The target is the flagellar protein FliS from Bacillus sp. FJAT-27225.

Target sequence: MDIETLEELLLGNTGLLISLRMGDGVQQVKVSQIIEVIDHLSEEWAESESIPKKAANLFVDLYAAAYSTLGLYSEEEMIRIEDAVDKIMDSVRKCWSDKTV

Starting nanobody, numbered sequentially along its chain: QVQLQESGGGLVQAGGSLRLSCATSTHLDDLLKMAWFRQAPGKEREFVAVLLLESGATDYANSVKNRFTISRDNAKNTVYLQMNSLKPEDTAVYYCAARAKDRSVSGGVESLNWGQGTQVTVSS

Predicted complex (target, then binder):
């Protein structure tokens, strides 16, 4: 479970963001795999003062990239996509969250 | 099985325009989507544009947004990619792809029927 695995799950040929751009919606198995990898990396980085720049590059536009595709979808599909992206972003926030927040 | 034939590729100077065509063996109303991808030498195939045929919705890769336009002509069973303001980095083999309504497959690029590609070369 590493950053290269996360990159493939997001941007690979069957990745979340590519599937969204193709109008194929979200696959819940893919969402679960992404969350699992991010949660693992968050735990790996918990004692670090920083996260890798490659991780930051993947995360910085993730929300915007996913939401830019919503014009392809019905309202029902948009709700499912928004829910999936929100869950992924909850895991992303753990990677730099101060436990006091 | 839908069959796709790309045409319209060629050599063009930077700043120029080309229109690619993708003729299909079926009526466009029998398709769920048509898309364009491209592959430069030594690089992975990348998404360019998609047209969802029932709704008319489109999306584009950020690198081509506002320069490329996907469109359709139902009478000719053809989808087009109008490429304006071409740059050397647009040089690639361009592939047309489609998914038919009667296919029971999961999503992703592997579920598409693909054309054979047409070369676009943009010189500086």
């Amino acid at each position: 479970m590493d950053i290269e695995t996360l990159e493939e799950l997001l941007l690979g040929n069957t990745g979340l963001l590519i599937s969204l751009r193709m109008g194929d919606g979200v696959q819940q198995v893919k969402v679960s795999q992404i969350i699992e990898v991010i949660d693992h990396l968050s735990e790996e980085w918990a004692e670090s003062e920083s996260i890798p720049k490659k991780a930051a590059n993947l995360f910085v536009d993730l929300y915007a990239a996913a939401y830019s595709t919503l014009g392809l979808y019905s309202e029902e599909e948009m709700i499912r996509i928004e829910d999936a992206v929100d869950k992924i972003m909850d895991s992303v926030r753990k990677c730099w969250s101060d436990k006091t927040v | 099985q839908v069959q796709l034939q790309e045409s319209g590729g060629g050599l063009v100077q930077a700043g120029g325009s080309l229109r690619l065509s993708c003729a299909t063996s079926t009526h466009l109303d029998d398709l769920l989507k048509m898309a364009w991808f491209r592959q430069a030498p030594g690089k992975e195939r990348e998404f360019v544009a998609v047209l969802l045929l029932e709704s008319g919705a489109t999306d584009y890769a950020n690198s081509v947004k506002n320069r490329f336009t996907i469109s359709r002509d139902n009478a000719k069973n053809t989808v087009y990619l109008q490429m304006n303001s071409l740059k050397p980095e647009d040089t690639a083999v361009y592939y047309c792809a489609a998914r038919a309504k009667d296919r029971s497959v999961s999503g992703g690029v592997e579920s598409l029927n693909w054309g054979q590609g047409t070369q676009v070369t943009v010189s500086s």

All structures and outcomes described here come from computation rather than experiment.

## Round 1: D59R

The binder's Asp59, in CDR2, forms a salt bridge with target Arg21 and rests against target Leu72. For D59R, the computation gives weaker binding, so the starting design remains the current lead. The variant cannot be placed reliably on FliS. A likely cause is the charge reversal, which sets one arginine against another where opposite charges had been paired.

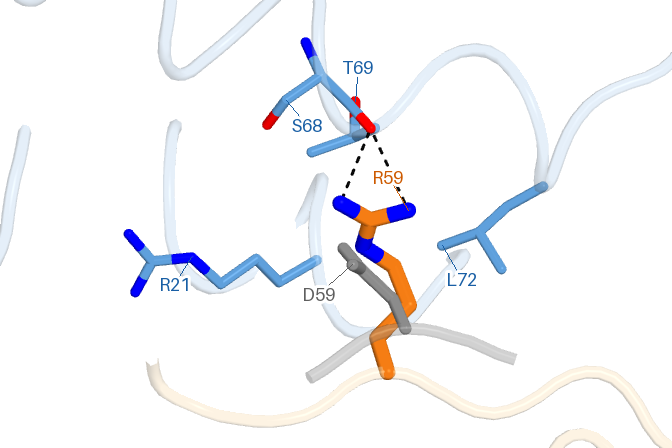
D59R near target Arg21, Ser68, Thr69 and Leu72, with the old side chain in gray, the new one in orange and target residues in blue. Throughout, dashed lines are the polar contacts of just the one model drawn; the text follows the consensus of the predictions, so the two can differ.

## Round 2: V105P/L112Y

Both edits lie in CDR3, where Val105 has no stable contact with FliS and Leu112 lies against target Met22. Applied to this binder, V105P/L112Y is predicted to benefit binding, and both edits are carried forward. Tyr112 keeps the Met22 contact and adds a hydrogen bond to target Asp24, while binder Val109 now reaches target Ile18. Tyrosine plausibly suits this site because it offers a ring to the methionine and a hydroxyl to the carboxylate. Pro105 makes no lasting contact but may stiffen the loop, so neither edit can be credited alone.

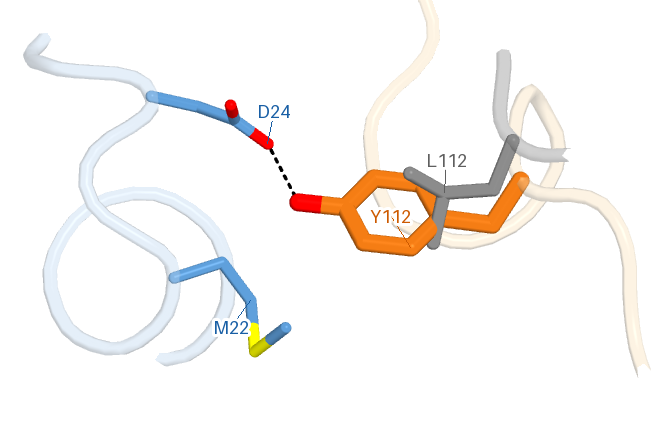
L112Y beside target Met22 and Asp24.

## Round 3: K33I/L52R/S55R

In CDR1, Lys33 hydrogen-bonds to the backbone of target Met22 and Gly23 and forms a salt bridge with Asp24. In CDR2, Leu52 touches target Leu72, and Ser55 has no consistent partner. The K33I/L52R/S55R complex is modelled as far tighter than that of the current lead, and this variant takes its place.

Ile33 trades the lysine's polar bonds for packing along target Met22, Gly23 and Asp24. Arg52 lies against target Gly23, Leu72 and Tyr73, hydrogen-bonds to the Leu72 backbone and forms a salt bridge with Glu77. Arg55 also bonds to that backbone and touches Tyr73, while binder Val109 loses target Ile18. The broader hold around Leu72 and the nonpolar packing at position 33 may both contribute.

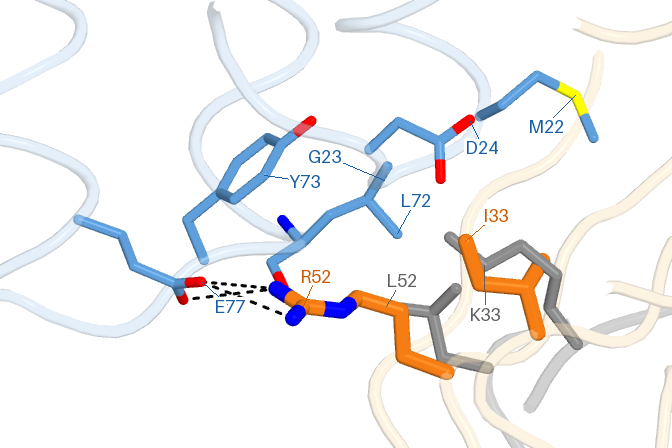
L52R and K33I among target Met22, Gly23, Asp24, Leu72, Tyr73 and Glu77.

## Round 4: R55T

R55T replaces the new CDR2 arginine, which bonds to the backbone of target Leu72 and leans on Tyr73. The binder with this edit is predicted to outbind the current lead, and Thr55 is kept.

The threonine has no stable contact with FliS, but the binder shifts. Its Phe37 gains target Ile18, and its Asp59 touches and hydrogen-bonds to target Ser68. Meanwhile, binder Phe47 and Val50 leave target Met22, and Arg52 leaves target Gly23. The benefit therefore appears indirect, with the smaller side chain perhaps allowing a better overall fit.

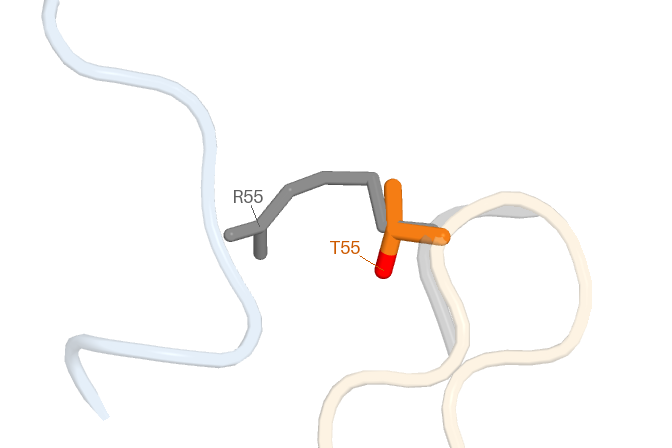
R55T, with the old binder laid onto the new pose and no target residue near enough to draw.

## Round 5: G107I

Gly107, in CDR3, hydrogen-bonds through its backbone to target Asp24. The predicted effect of G107I is strongly detrimental, and the glycine stays. Ile107 loses that bond and only grazes target Thr14. The contacts of binder Phe37 with target Ile18 and of Asp59 with target Ser68 disappear, although Phe47 and Val50 regain target Met22 and Arg52 pairs with target Glu77. A bulky, branched residue probably cannot adopt the loop shape that glycine permits.

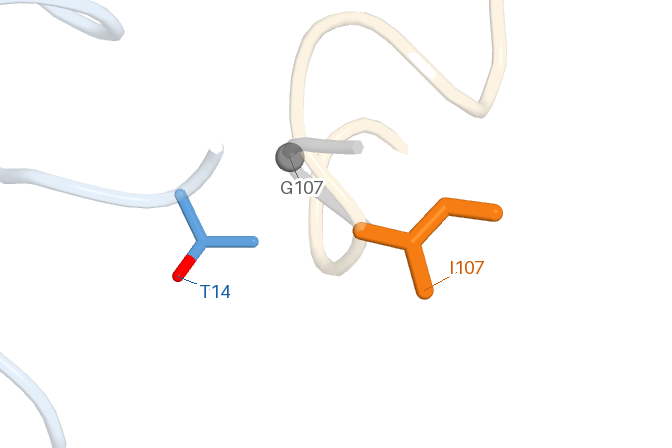
G107I near target Thr14, with the old binder laid onto the new pose.

## Round 6: T58I

Thr58, in CDR2, makes only glancing contact with target Leu72. Relative to the current lead, T58I is expected to weaken binding greatly, and it is not retained. Ile58 finds no steady partner, and the neighboring Ala57 loses its contact with Leu72. A local disturbance of CDR2 is possible, but these small changes do not account for so large a loss.

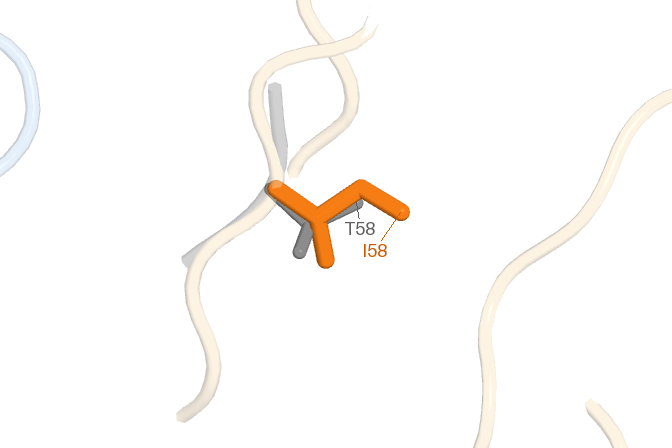
T58I, with the old binder laid onto the new pose and no target residue close enough to show.

## Round 7: R99S/S106G

Within CDR3, Arg99 touches target Met22 and forms a salt bridge with Asp24, which binder Ser106 merely brushes. The computed result for R99S/S106G is tighter binding, and the variant becomes the current lead.

Ser99 retains only a marginal contact with Met22, while the Gly106 backbone hydrogen-bonds to Asp24. Binder Leu32 gains target Gly23, and Tyr112 stops packing against Asp24 but keeps its hydrogen bond. The smaller residues may together let the loop settle around the aspartate, more than offsetting the lost salt bridge.

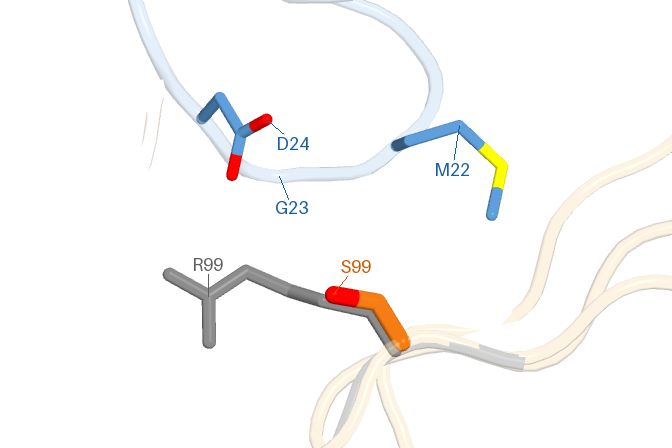
R99S beside target Met22, Gly23 and Asp24.

## Round 8: G106T

G106T puts a branched side chain on the CDR3 glycine whose backbone now bonds to target Asp24. In this binder, the edit is predicted to be detrimental, so Gly106 remains. Thr106 holds no stable contact, and added packing of binder Ala97 on target Met22 and of Tyr112 on Asp24 does not compensate. Since neither serine nor threonine makes the backbone bond here, it probably depends on glycine's conformational freedom.

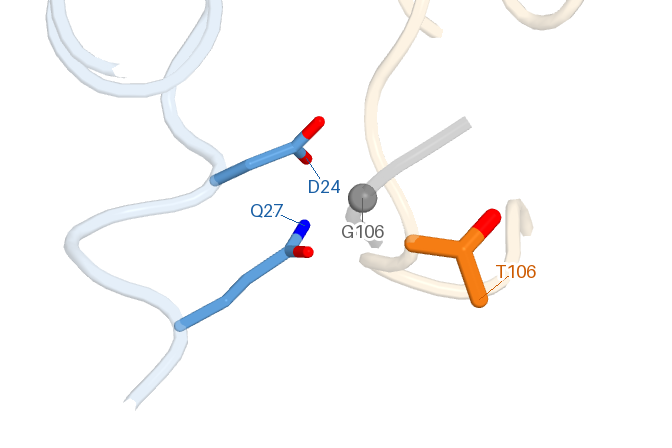
G106T near target Asp24 and Gln27.

## Round 9: I33V/Y112L

Ile33, in CDR1, sits against target Met22 and Gly23. Tyr112, in CDR3, contacts target Ile18 and Met22 and hydrogen-bonds to Asp24. The I33V/Y112L complex is predicted to be much less tight than that of the current lead, and both edits are dropped. The binder moves, bringing Val33 to target Ser32 and Gln33, and Leu112 to target Val29. Trimming two side chains around Met22 probably loosens the hold on the original site, though their shares cannot be separated.

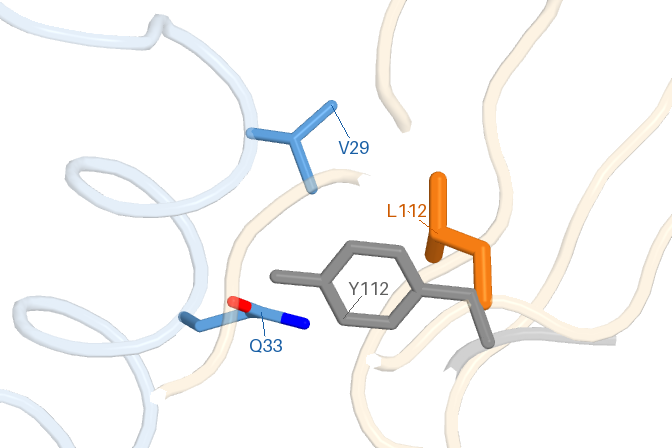
Y112L with target Val29 and Gln33, the old binder laid onto the new pose.

## Round 10: Y112F

Y112F preserves the ring that meets target Ile18 and Met22 and removes only the hydroxyl that bonds to Asp24. The resulting binder is predicted to underperform the current lead by a wide margin, and tyrosine is retained. No dependable binding mode emerges. This single edit suggests that the hydroxyl, presumably through its bond to Asp24, is central to the interface.

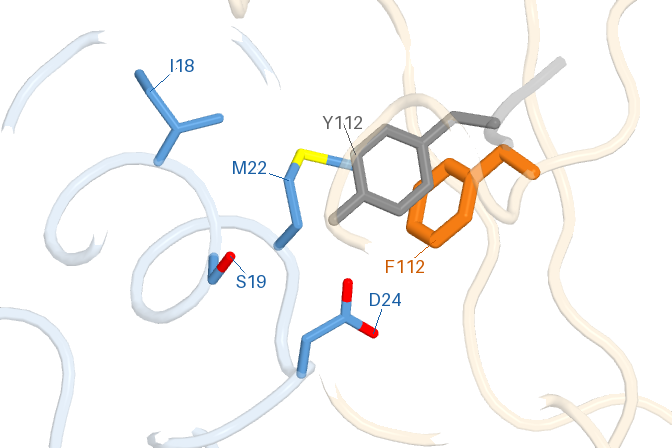
Y112F among target Ile18, Ser19, Met22 and Asp24.

## Round 11: L32I/A57P/Y112A

Leu32 in CDR1 touches target Gly23, Ala57 in CDR2 touches target Leu72, and Tyr112 in CDR3 spans target Ile18, Met22 and Asp24. The modelled effect of L32I/A57P/Y112A is severely detrimental, leaving the current lead unchanged. The variant has no well-defined position on FliS. Losing the tyrosine could suffice to explain this, although branching at position 32 or a backbone constraint from Pro57 may add to it.

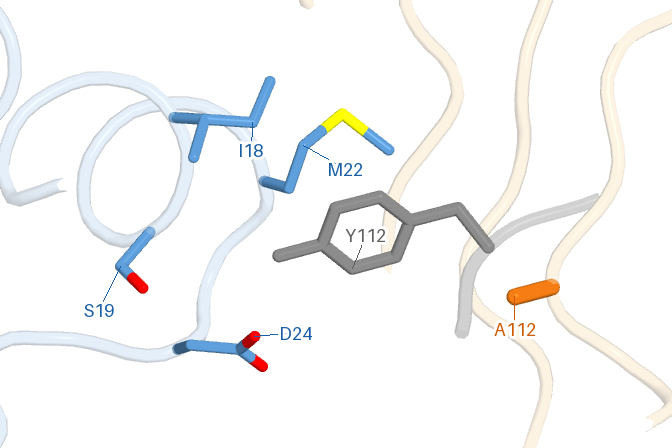
Y112A with target Ile18, Ser19, Met22 and Asp24, the variant laid onto the earlier design's pose.

## Round 12: R52K

In the current lead, Arg52 of CDR2 rests on target Leu72 and hydrogen-bonds to its backbone. R52K is expected to be roughly neutral for binding, and the arginine stays. Lys52 keeps the hydrogen bond without the packing, which suggests that either long, positively charged donor can serve here.

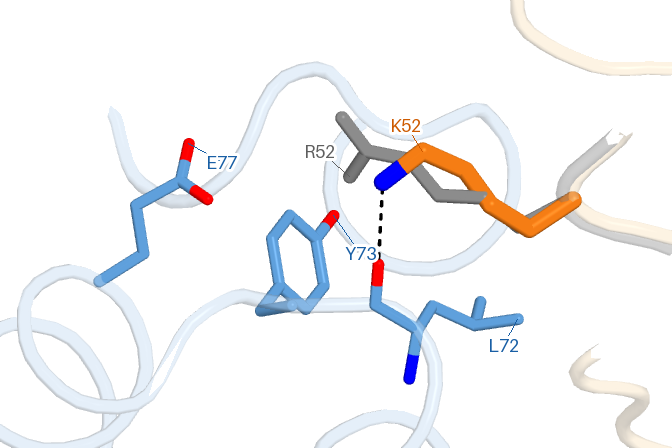
R52K near target Leu72, Tyr73 and Glu77.

## Round 13: T58E/Y112L

Binder Thr58 lightly touches target Leu72, while Tyr112 engages target Ile18, Met22 and Asp24. Far weaker binding is computed for T58E/Y112L, and neither edit is kept. The complex cannot be modelled with confidence. Leucine cannot supply the side-chain bond to Asp24, which is one likely cause. Glu58 may also contribute, given that position 58 tolerates isoleucine poorly.

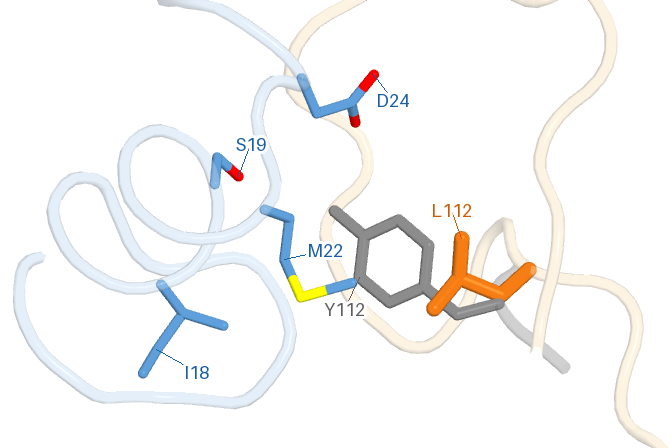
Y112L among target Ile18, Ser19, Met22 and Asp24.

## Round 14: R52N/P105Y/Y112L

Arg52 holds target Leu72 by packing and a backbone hydrogen bond. In CDR3, Pro105 now lies against target Asp24, and Tyr112 bonds to that residue while touching Ile18 and Met22. Applied together, R52N/P105Y/Y112L is predicted to harm binding greatly, so the current lead stands. Again no reliable placement is found. The missing tyrosine at position 112 is a plausible cause, and the effects of Asn52 and Tyr105 remain unresolved.

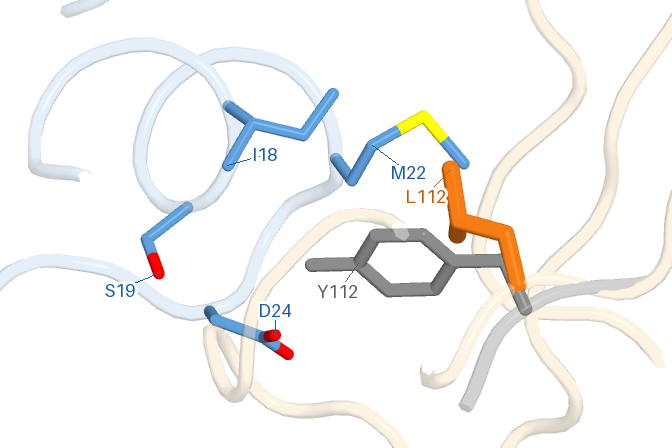
Y112L near target Ile18, Ser19, Met22 and Asp24, with the variant laid onto the earlier design's pose.

## Round 15: R52N/V109I

Arg52 contacts target Leu72 as before, while Val109 in CDR3 touches target Asn13 and shares a backbone-to-backbone hydrogen bond with it. The R52N/V109I complex is modelled as less tight than that of the current lead, and the pair is set aside.

Asn52 keeps the bond to Leu72 but loses the packing. Ile109 preserves both Asn13 interactions and reaches target Ile18, and Tyr112 gains packing on target Asp24. These contacts do not readily explain the decline, since Lys52 gives up the same packing without evident cost.

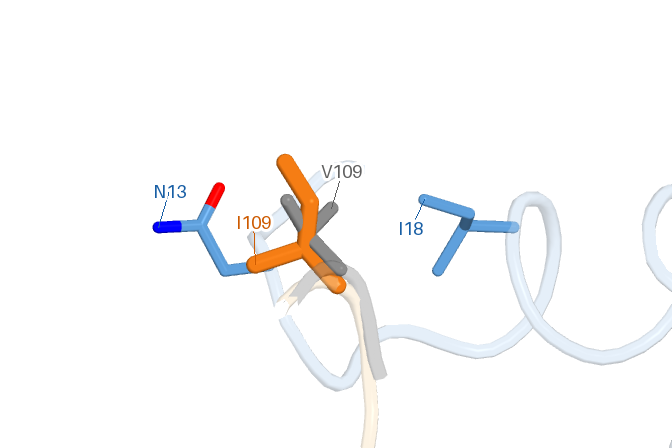
V109I beside target Asn13 and Ile18.

## Round 16: D59S/R103E/Y112I

Asp59 in CDR2 touches and hydrogen-bonds to target Ser68. In CDR3, Arg103 forms a salt bridge with target Asp24, and Tyr112 links that aspartate with Ile18 and Met22. The binder with D59S/R103E/Y112I is predicted to fall far short of the current lead and is not carried forward.

Ser59 and Glu103 have no stable partners, and Ile112 retains only Met22. As the binder shifts, Leu32 and Ile33 leave target Gly23, and Val50 leaves target Leu72. Its framework residues Phe37, Glu44 and Arg45 meet target Arg21, Leu11 and Asn13, respectively. The loss of polar bonds to Asp24, perhaps with repulsion from Glu103, probably contributes, though no edit is isolated.

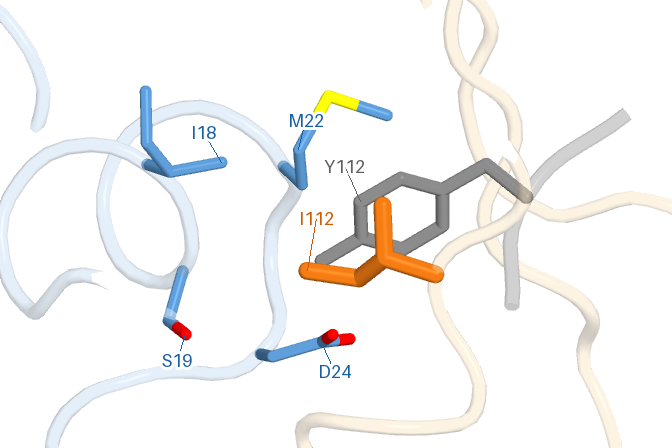
Y112I among target Ile18, Ser19, Met22 and Asp24.

## The resulting design and what FliS favors

The best design overall comes from round 7. It carries K33I/L52R/S55T/R99S/V105P/S106G/L112Y, has a confidently modelled interface, and is predicted to bind far more tightly than the starting nanobody.

Final sequence: QVQLQESGGGLVQAGGSLRLSCATSTHLDDLLIMAWFRQAPGKEREFVAVLRLETGATDYANSVKNRFTISRDNAKNTVYLQMNSLKPEDTAVYYCAASAKDRSPGGGVESYNWGQGTQVTVSS

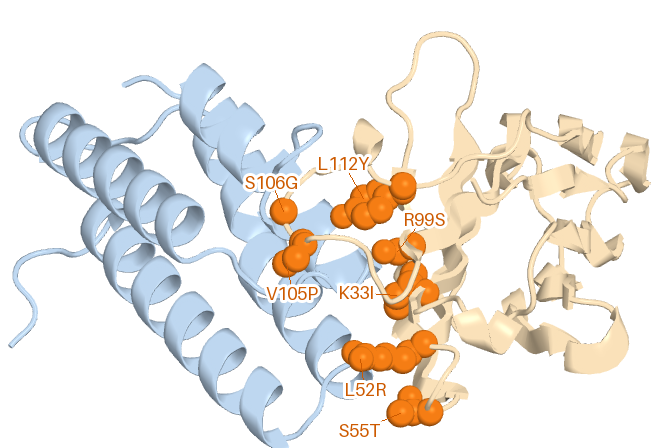
The whole final complex, with the target in pale blue, the binder in pale orange and side chains that differ from the start as orange spheres.

The predictions favor a binder that surrounds target Met22 with nonpolar groups and gives target Asp24 polar partners. Tyr112 does both, and even phenylalanine is a poor substitute. Binder Leu32, Ile33, Ala35, Phe37 and Phe47 supply further packing across target Ile18, Arg21, Met22 and Gly23. In CDR3, the positive Arg103, Pro105 and the Gly106 backbone meet Asp24, while Val109 holds target Asn13.

In CDR2, the predictions favor nonpolar Val50 and Ala57 against target Leu72, with arginine or lysine at position 52 to reach its backbone. They also prefer threonine to arginine at position 55, threonine at 58, and aspartate at 59 beside target Ser68. They disfavor removing the Tyr112 hydroxyl, placing branched side chains on Gly106 or Gly107, making position 58 isoleucine, and putting a positive charge at position 59 near target Arg21.